Side-chain swaps in a minibinder against the HigA antitoxin

The target is a HigA family addiction module antitoxin from Desulfovibrionaceae.

Target sequence: MCAAIHPGEILREEYMAPLGLSANAFAIALGIPATRIHEILHEKRGVSTDTAMRLARYFGTDMEMWINLQAQYEACLLKRGRSSCGSSRIGLYRLPFSSYGKV

Starting binder sequence: MTAEEALAVVEREERRARRLARRDPRRRKYRDAEFYAEADLPNGRIRIRIVYEGGSLPLQPMSVRGMAPRAFAVWLRNNL

A model of the two together, with the target as the first chain:
């Protein structure tokens, strides 16, 4: 079974927390709205390619790391079959707006 | 993350996969799985191959530059 781990958890726990970065200070450093960072850290917003580029530049990672974390999270939600089981009326292709559509 | 840190993650995740396989019939093929890591030194990439009874699973080579060990562990789990 896949692990549905949002990239915001990785960002929060493995990158920001060890450096003592607040969400507001981090948003200023990235040049993006603080609300975008807060929503990502609370796992209400996905990591877009623009955000992935900024994270990679800031932390010295490859951009692909962040893109793959997001894609694998979305794929895991789909594999768990959340909207396809049992019912004939299904929004199978509709992702949660908060984790994908707010890029 | 260094190659040494990446290998430590691989070893830990190998043990985890074997442990979970004892408890979950759907993961039985991983009961005695061996995880191999090969460095692609010119590009700073790592290639992972999982060998188990009846087969193997080569994963795509990946860069570990700047990657936290847990990010690598999550990626590895999601590719099993």
């Amino acid at each position: 079974m896949c692990a549905a781990i949002h990239p915001g958890e990785i960002l929060r726990e493995e990158y920001m927390a060890p450096l003592g970065l607040s969400a507001n200070a981090f948003a200023i450093a990235l040049g993006i709205p603080a609300t975008r960072i807060h929503e990502i850290l609370h796992e209400k917003r996905g990591v877009s390619t623009d955000t992935a580029m900024r994270l990679a530049r800031y932390f010295g990672t490859d951009m692909e790391m962040w893109i793959n974390l997001q894609a694998q999270y979305e794929a895991c939600l789909l594999k768990r079959g959340r909207s396809s089981c049992g019912s004939s009326r299904i929004g199978l292709y509709r992702l949660p707006f908060s984790s994908y559509g707010k890029v | 993350m260094t190659a040494e840190e990446a290998l430590a993650v691989v070893e830990r995740e190998e043990r985890r996969a074997r442990r979970l396989a004892r408890r979950d019939p759907r993961r039985r093929k991983y009961r005695d799985a061996e995880f191999y890591a090969e460095a692609d030194l010119p590009n700073g990439r790592i290639r992972i191959r999982i060998v188990y009874e009846g087969g193997s699973l080569p994963l795509q080579p990946m860069s570990v530059r700047g990657m936290a060990p847990r990010a690598f562990a999550v990626w590895l789990r999601n590719n099993l």

All structures and binding outcomes described here come from prediction, and none has been measured.

The first candidate carries W75→L in the binder's second helix, and predicted binding rises relative to the starting design. The tryptophan only grazes target Q72, whereas the leucine rests against N68 and L69 on a target helix. A compact aliphatic side chain probably fits this surface better than a broad, rigid ring. This candidate becomes the template, the best design so far and the basis for further swaps.

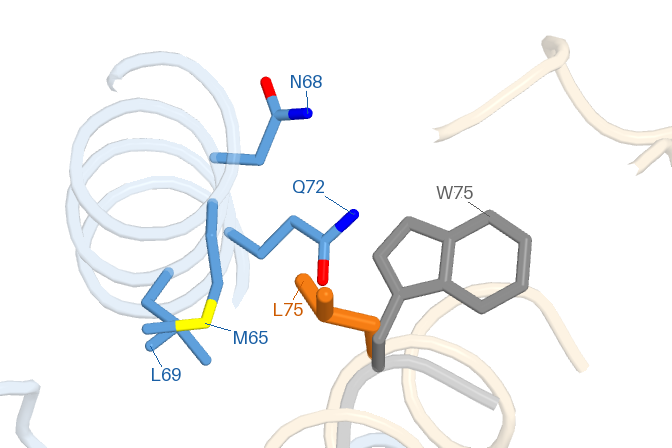
W75→L near target M65, N68, L69 and Q72, with the old side chain in gray, the new one in orange and target residues in blue. Each close-up shows one of several predicted models, with close polar atoms joined by dashes; the text goes by what most predictions agree on, which may be fewer bonds.

R70→K, in the same helix, registers as making little difference to predicted affinity. The arginine forms salt bridges with target E9, E13 and E14 and lies against I10. The lysine keeps the bridges to E9 and E13 and still touches I10 and E14, which suggests that either positive side chain can serve this acidic patch. The template retains R70.

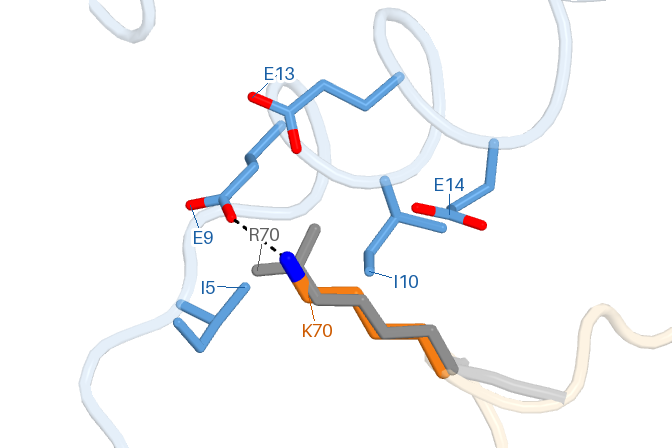
R70→K beside target I5, E9, I10, E13 and E14.

If V74→F is built into the second helix, the target is expected to find the binder a looser partner. The valine sits against target I5 and L69, while the phenylalanine touches I5 and I10 and gives up L69. Both are hydrophobic, so the difference may lie in shape, with the small branched side chain better placed between I5 and L69. V74 stays.

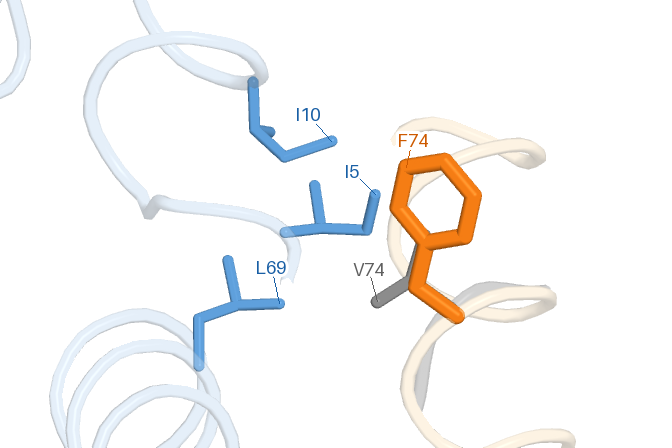
V74→F among target I5, I10 and L69.

With R26→K in a loop and R70→Y and V74→K in the second helix, the modelled binder appears to bind far less tightly. It cannot be placed reliably on the target, so its new contacts are unknown. In the template, R26 has no stable contact, R70 pairs with the target's glutamates, and V74 covers target I5 and L69. Removing a charge from the acidic patch and adding one at the hydrophobic patch could both be costly, but their effects are not separated. None of the swaps is kept.

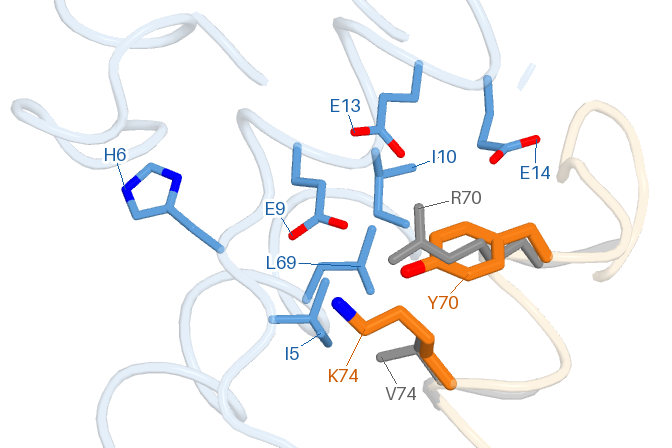
R70→Y and V74→K, overlaid on the template's pose, with target I5, H6, E9, I10, E13, E14 and L69.

N79→S, near the end of the binder's second helix, moves predicted binding up from the template. Both side chains only skim target Q72, so the direct contacts do not explain the gain. Nearby, binder L75 acquires a backbone hydrogen bond to Q72, and binder N78 settles against target A3. The smaller residue may let this end of the helix seat more closely. S79 joins L75 in the template.

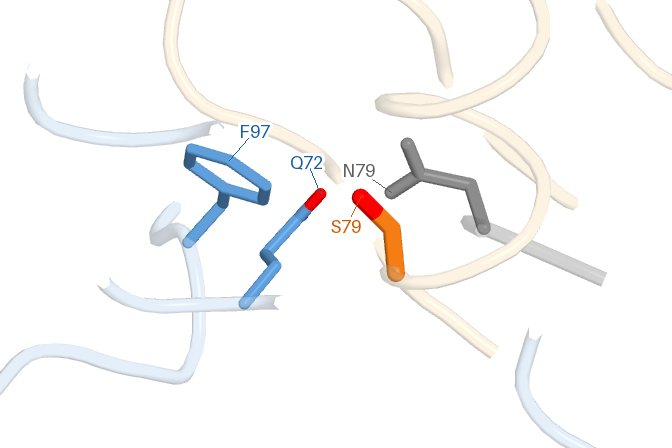
N79→S with target Q72 and F97.

The combination of P58→T, A68→L and L75→Q is flagged for a large predicted loss of affinity. Binder position 58, in the third strand, has no lasting contact in either form, and loop position 68 keeps its contacts with target E14 and Y15. Binder Q75 still touches target L69 and hydrogen-bonds to the backbone of M65, but leaves N68 and Q72. The whole binder shifts, gaining contacts with target D62 while its N78 stops packing against target A3. Extra bulk at 68 or polarity at 75 could be responsible, and the template stands.

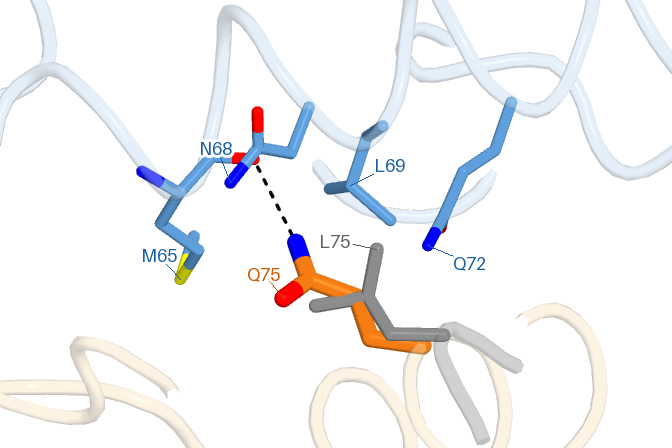
L75→Q with target M65, N68, L69 and Q72.

Introducing R27→K, R47→K and L59→H is expected to leave the binder much the same partner for the target. In a binder loop, K27 still lies against target M1 but lacks the arginine's hydrogen bond to its backbone. Positions 47, in the second strand, and 59, in a loop, make no consistent contact before or after. Binder S63 gains a hydrogen bond to target D62 as binder L75 loses its bond to target Q72, changes that may roughly balance. The swaps are not carried forward.

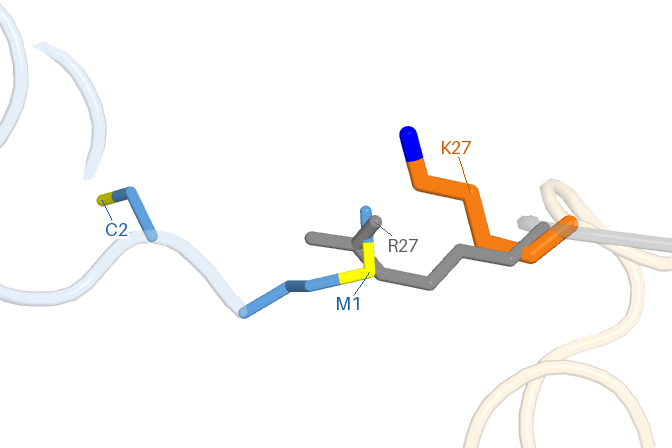
R27→K next to target M1 and C2.

With P61→Y, R65→M and L75→M, the binder appears in the prediction to hold the target far more weakly. Its loop position 61 has no settled contact either way. At loop position 65, the arginine forms a salt bridge with target D62 and hydrogen bonds to the backbone of G60 and T61, all of which the uncharged methionine forfeits. Binder M75 lies against target M65, N68 and L69 without the bond to Q72. Binder S63 gains a hydrogen bond to target D62, and binder R27 loses its bond to target M1. The missing charge is a plausible cause, though it is not tested alone, and the candidate is dropped.

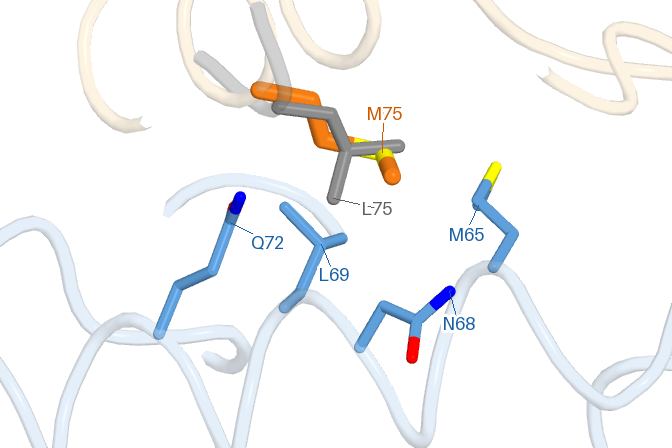
L75→M alongside target M65, N68, L69 and Q72.

R26→E on the binder leaves computed binding level with the template. Neither residue at this loop position engages the target steadily, although the neighbouring binder R27 ceases to pack against target M1. Tolerance of a full charge reversal suggests that position 26 contributes little to the interface. The template keeps R26.

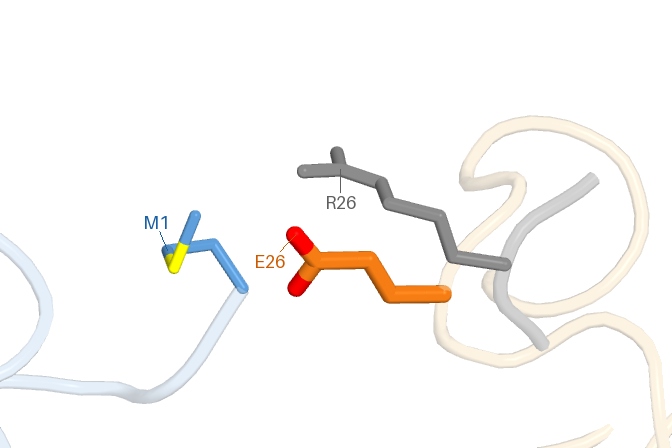
R26→E shown with target M1.

R27→L, Y36→H and V64→L together register as a predicted gain in affinity. Binder L27 loses the arginine's hydrogen bond to target M1 and now only brushes that residue. Positions 36, in the first strand, and 64, in a loop, have no persistent target contact in either form, although binder R65 now also rests on target G60. The adjacent swap at 64 might adjust that loop, but the contacts offer no clear explanation and no single swap can be credited. All three enter the template.

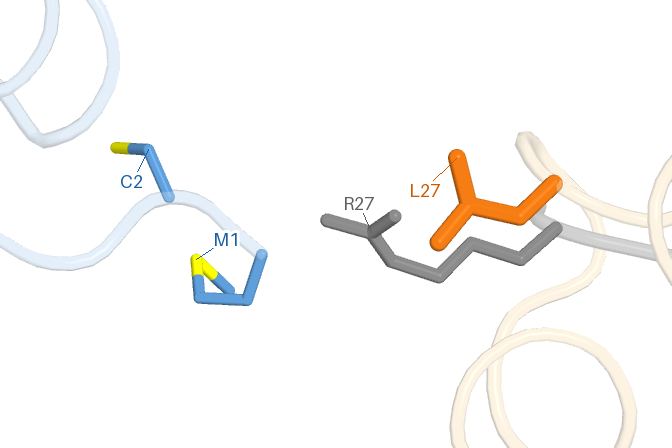
R27→L near target M1 and C2.

If R65→K is engineered into this template, the target is predicted to find it an essentially unchanged partner. The lysine preserves the loop's salt bridge to target D62 and its packing against G60 and T61, but not the hydrogen bonds to their backbone. Binder L27 also makes fuller contact with target M1. Taken with the earlier methionine candidate, this suggests that positive charge matters more here than those hydrogen bonds. R65 remains in place.

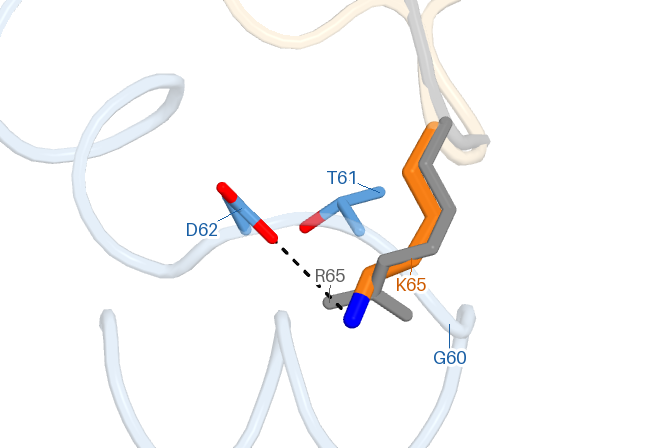
R65→K beside target G60, T61 and D62.

With L75→P, the binder is modelled as binding far less tightly. The leucine's contacts with target N68, L69 and Q72 give way to a complex with no dependable arrangement. Proline lacks the amide hydrogen that a helix needs for its backbone bonding, so it may distort the second helix as well as remove the leucine's packing. L75 is retained.

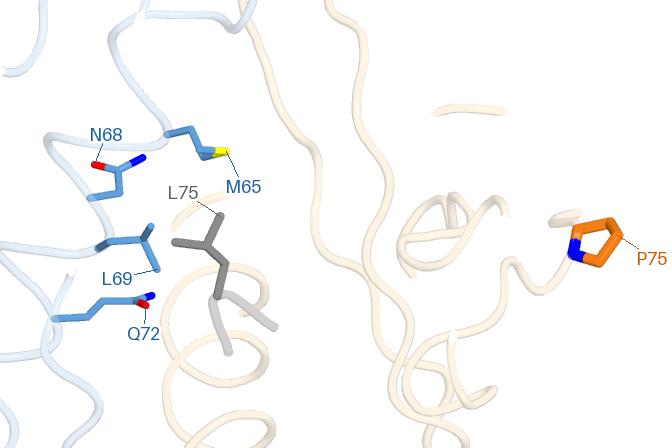
L75→P, superimposed on the template's pose, with target M65, N68, L69 and Q72.

R45→K, S63→D and A71→N on the binder send predicted binding sharply down, and no trustworthy bound position emerges. In the template, strand residue R45 just reaches target D62, loop residue S63 lies against it, and helix residue A71 lightly meets target I10, M65 and L69. An aspartate at 63 could repel D62, and an asparagine at 71 could crowd a nonpolar space with a polar group. Neither idea is tested separately, and the swaps are discarded.

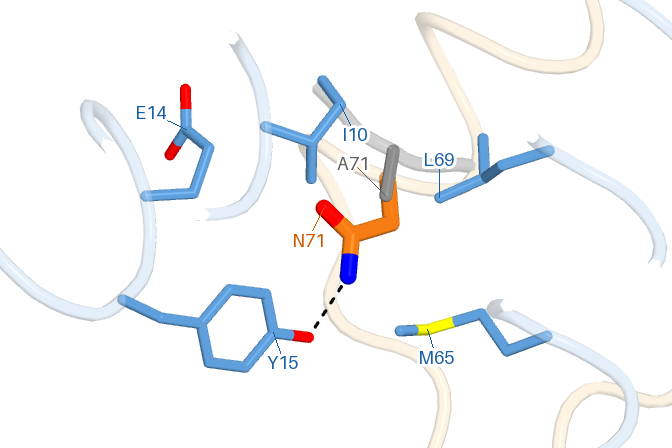
A71→N among target I10, E14, Y15, M65 and L69.

N78→V, in the second helix, is flagged for a loss of computed affinity. The asparagine hydrogen-bonds to the backbone of target A3 and lies against C2 and Q72, whereas the valine keeps only a marginal contact with Q72. Valine has no polar side-chain group, so the swap probably removes a tether to the target's N-terminal loop. The template keeps N78.

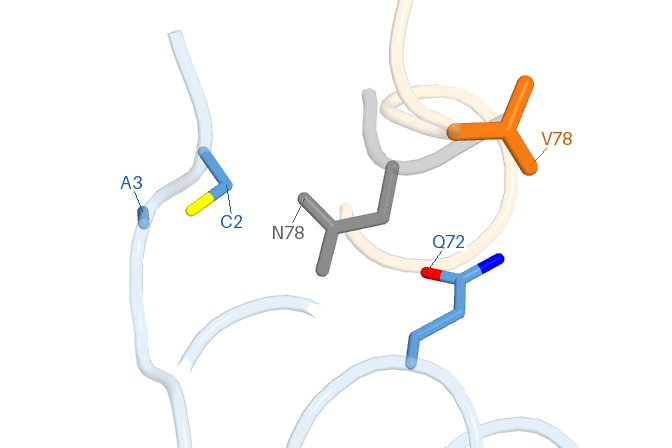
N78→V with target C2, A3 and Q72.

Building R77→N into the same helix is expected to make the binder a much looser partner. The arginine scarcely meets target A3, and the asparagine has similarly faint contacts with M1, C2 and A3. Elsewhere, binder S79 gains a hydrogen bond to target Q72, and binder S63 no longer rests on target D62. These small changes do not account for so large a drop; the lost charge or asparagine's lower helix propensity may contribute. R77 stays.

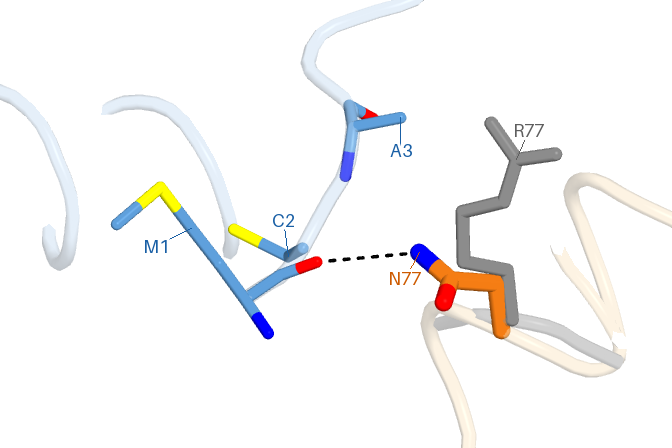
R77→N near target M1, C2 and A3.

With L75→H, the modelled binder appears to hold the target less tightly. The histidine loses the leucine's packing against target N68 and L69 and the backbone hydrogen bond to Q72, which it now merely grazes. It thus resembles the starting tryptophan, supporting the inference that flat rings suit this site less well than leucine does. The swap is not adopted.

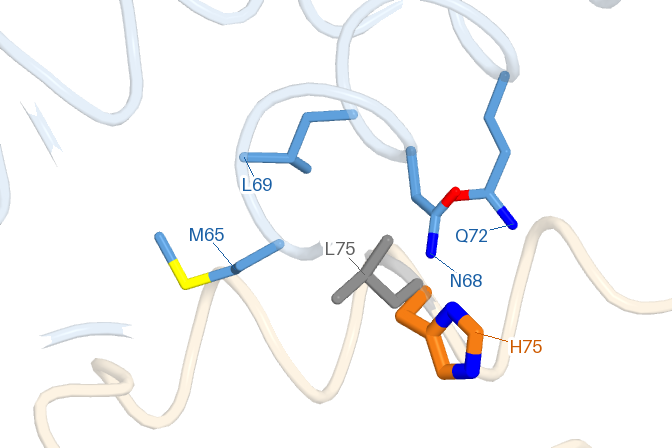
L75→H beside target M65, N68, L69 and Q72.

G66→L, L75→T and S79→T on the binder put predicted binding far below the template, with a placement too uncertain to assign contacts. In the template, loop residue G66 makes a backbone hydrogen bond to target Y15, L75 covers target N68 and L69, and S79 lightly meets target Q72. Leucine may not accept a loop shape open to glycine, and the short, β-branched threonines may weaken the helix or its packing. Their separate effects are unknown, and the template is unchanged.

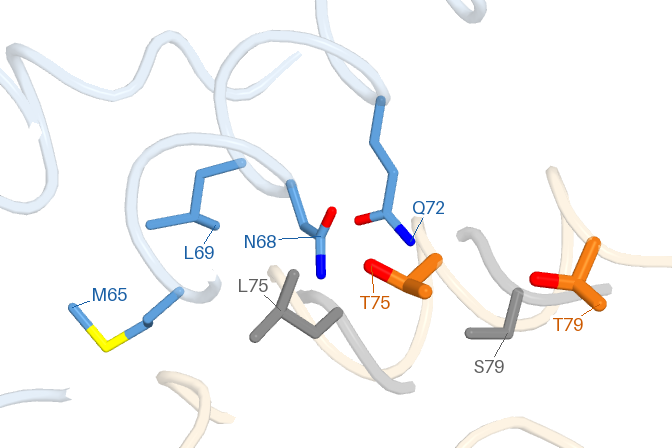
L75→T and S79→T, overlaid on the template's pose, with target M65, N68, L69 and Q72.

The best design overall is the tenth candidate, which carries R27→L, Y36→H, V64→L, W75→L and N79→S. It is predicted to bind far better than the starting design, and its interface is modelled with confidence.

Final binder sequence: MTAEEALAVVEREERRARRLARRDPRLRKYRDAEFHAEADLPNGRIRIRIVYEGGSLPLQPMSLRGMAPRAFAVLLRNSL

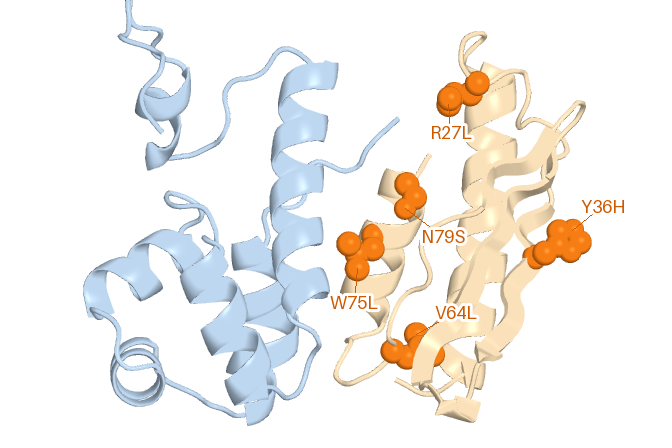
The whole final complex, with the target in pale blue, the binder in pale orange and the side chains that differ from the start as orange spheres.

The predictions favour a binder that meets this target with its second helix and the preceding loop. On the helix, they favour modest aliphatic side chains, with valine at 74 against target I5 and L69 and leucine at 75 against target N68 and L69, together with an asparagine at 78 that hydrogen-bonds to the backbone of target A3. They also favour positive charge at binder position 70, facing target E9, E13 and E14, and at binder position 65, facing target D62. Arginine and lysine perform about equally when exchanged at either site.

In the loop, binder S63 meets target D62, binder G66 and A68 make backbone hydrogen bonds to target Y15, and binder M67 lies against target M65, although none of these is varied alone. Serine is preferred to asparagine at binder position 79, and L27, H36 and L64 are supported only as a set.

The predictions argue against phenylalanine at binder position 74, tryptophan, histidine or proline at 75, and valine at 78. They also disfavour replacing R77 with asparagine, despite its faint contact. On the less direct evidence of combined swaps, they caution against removing the charge at 65 or 70, adding an acid at 63, placing polar or charged side chains at 71, 74 or 75, and enlarging G66 or A68.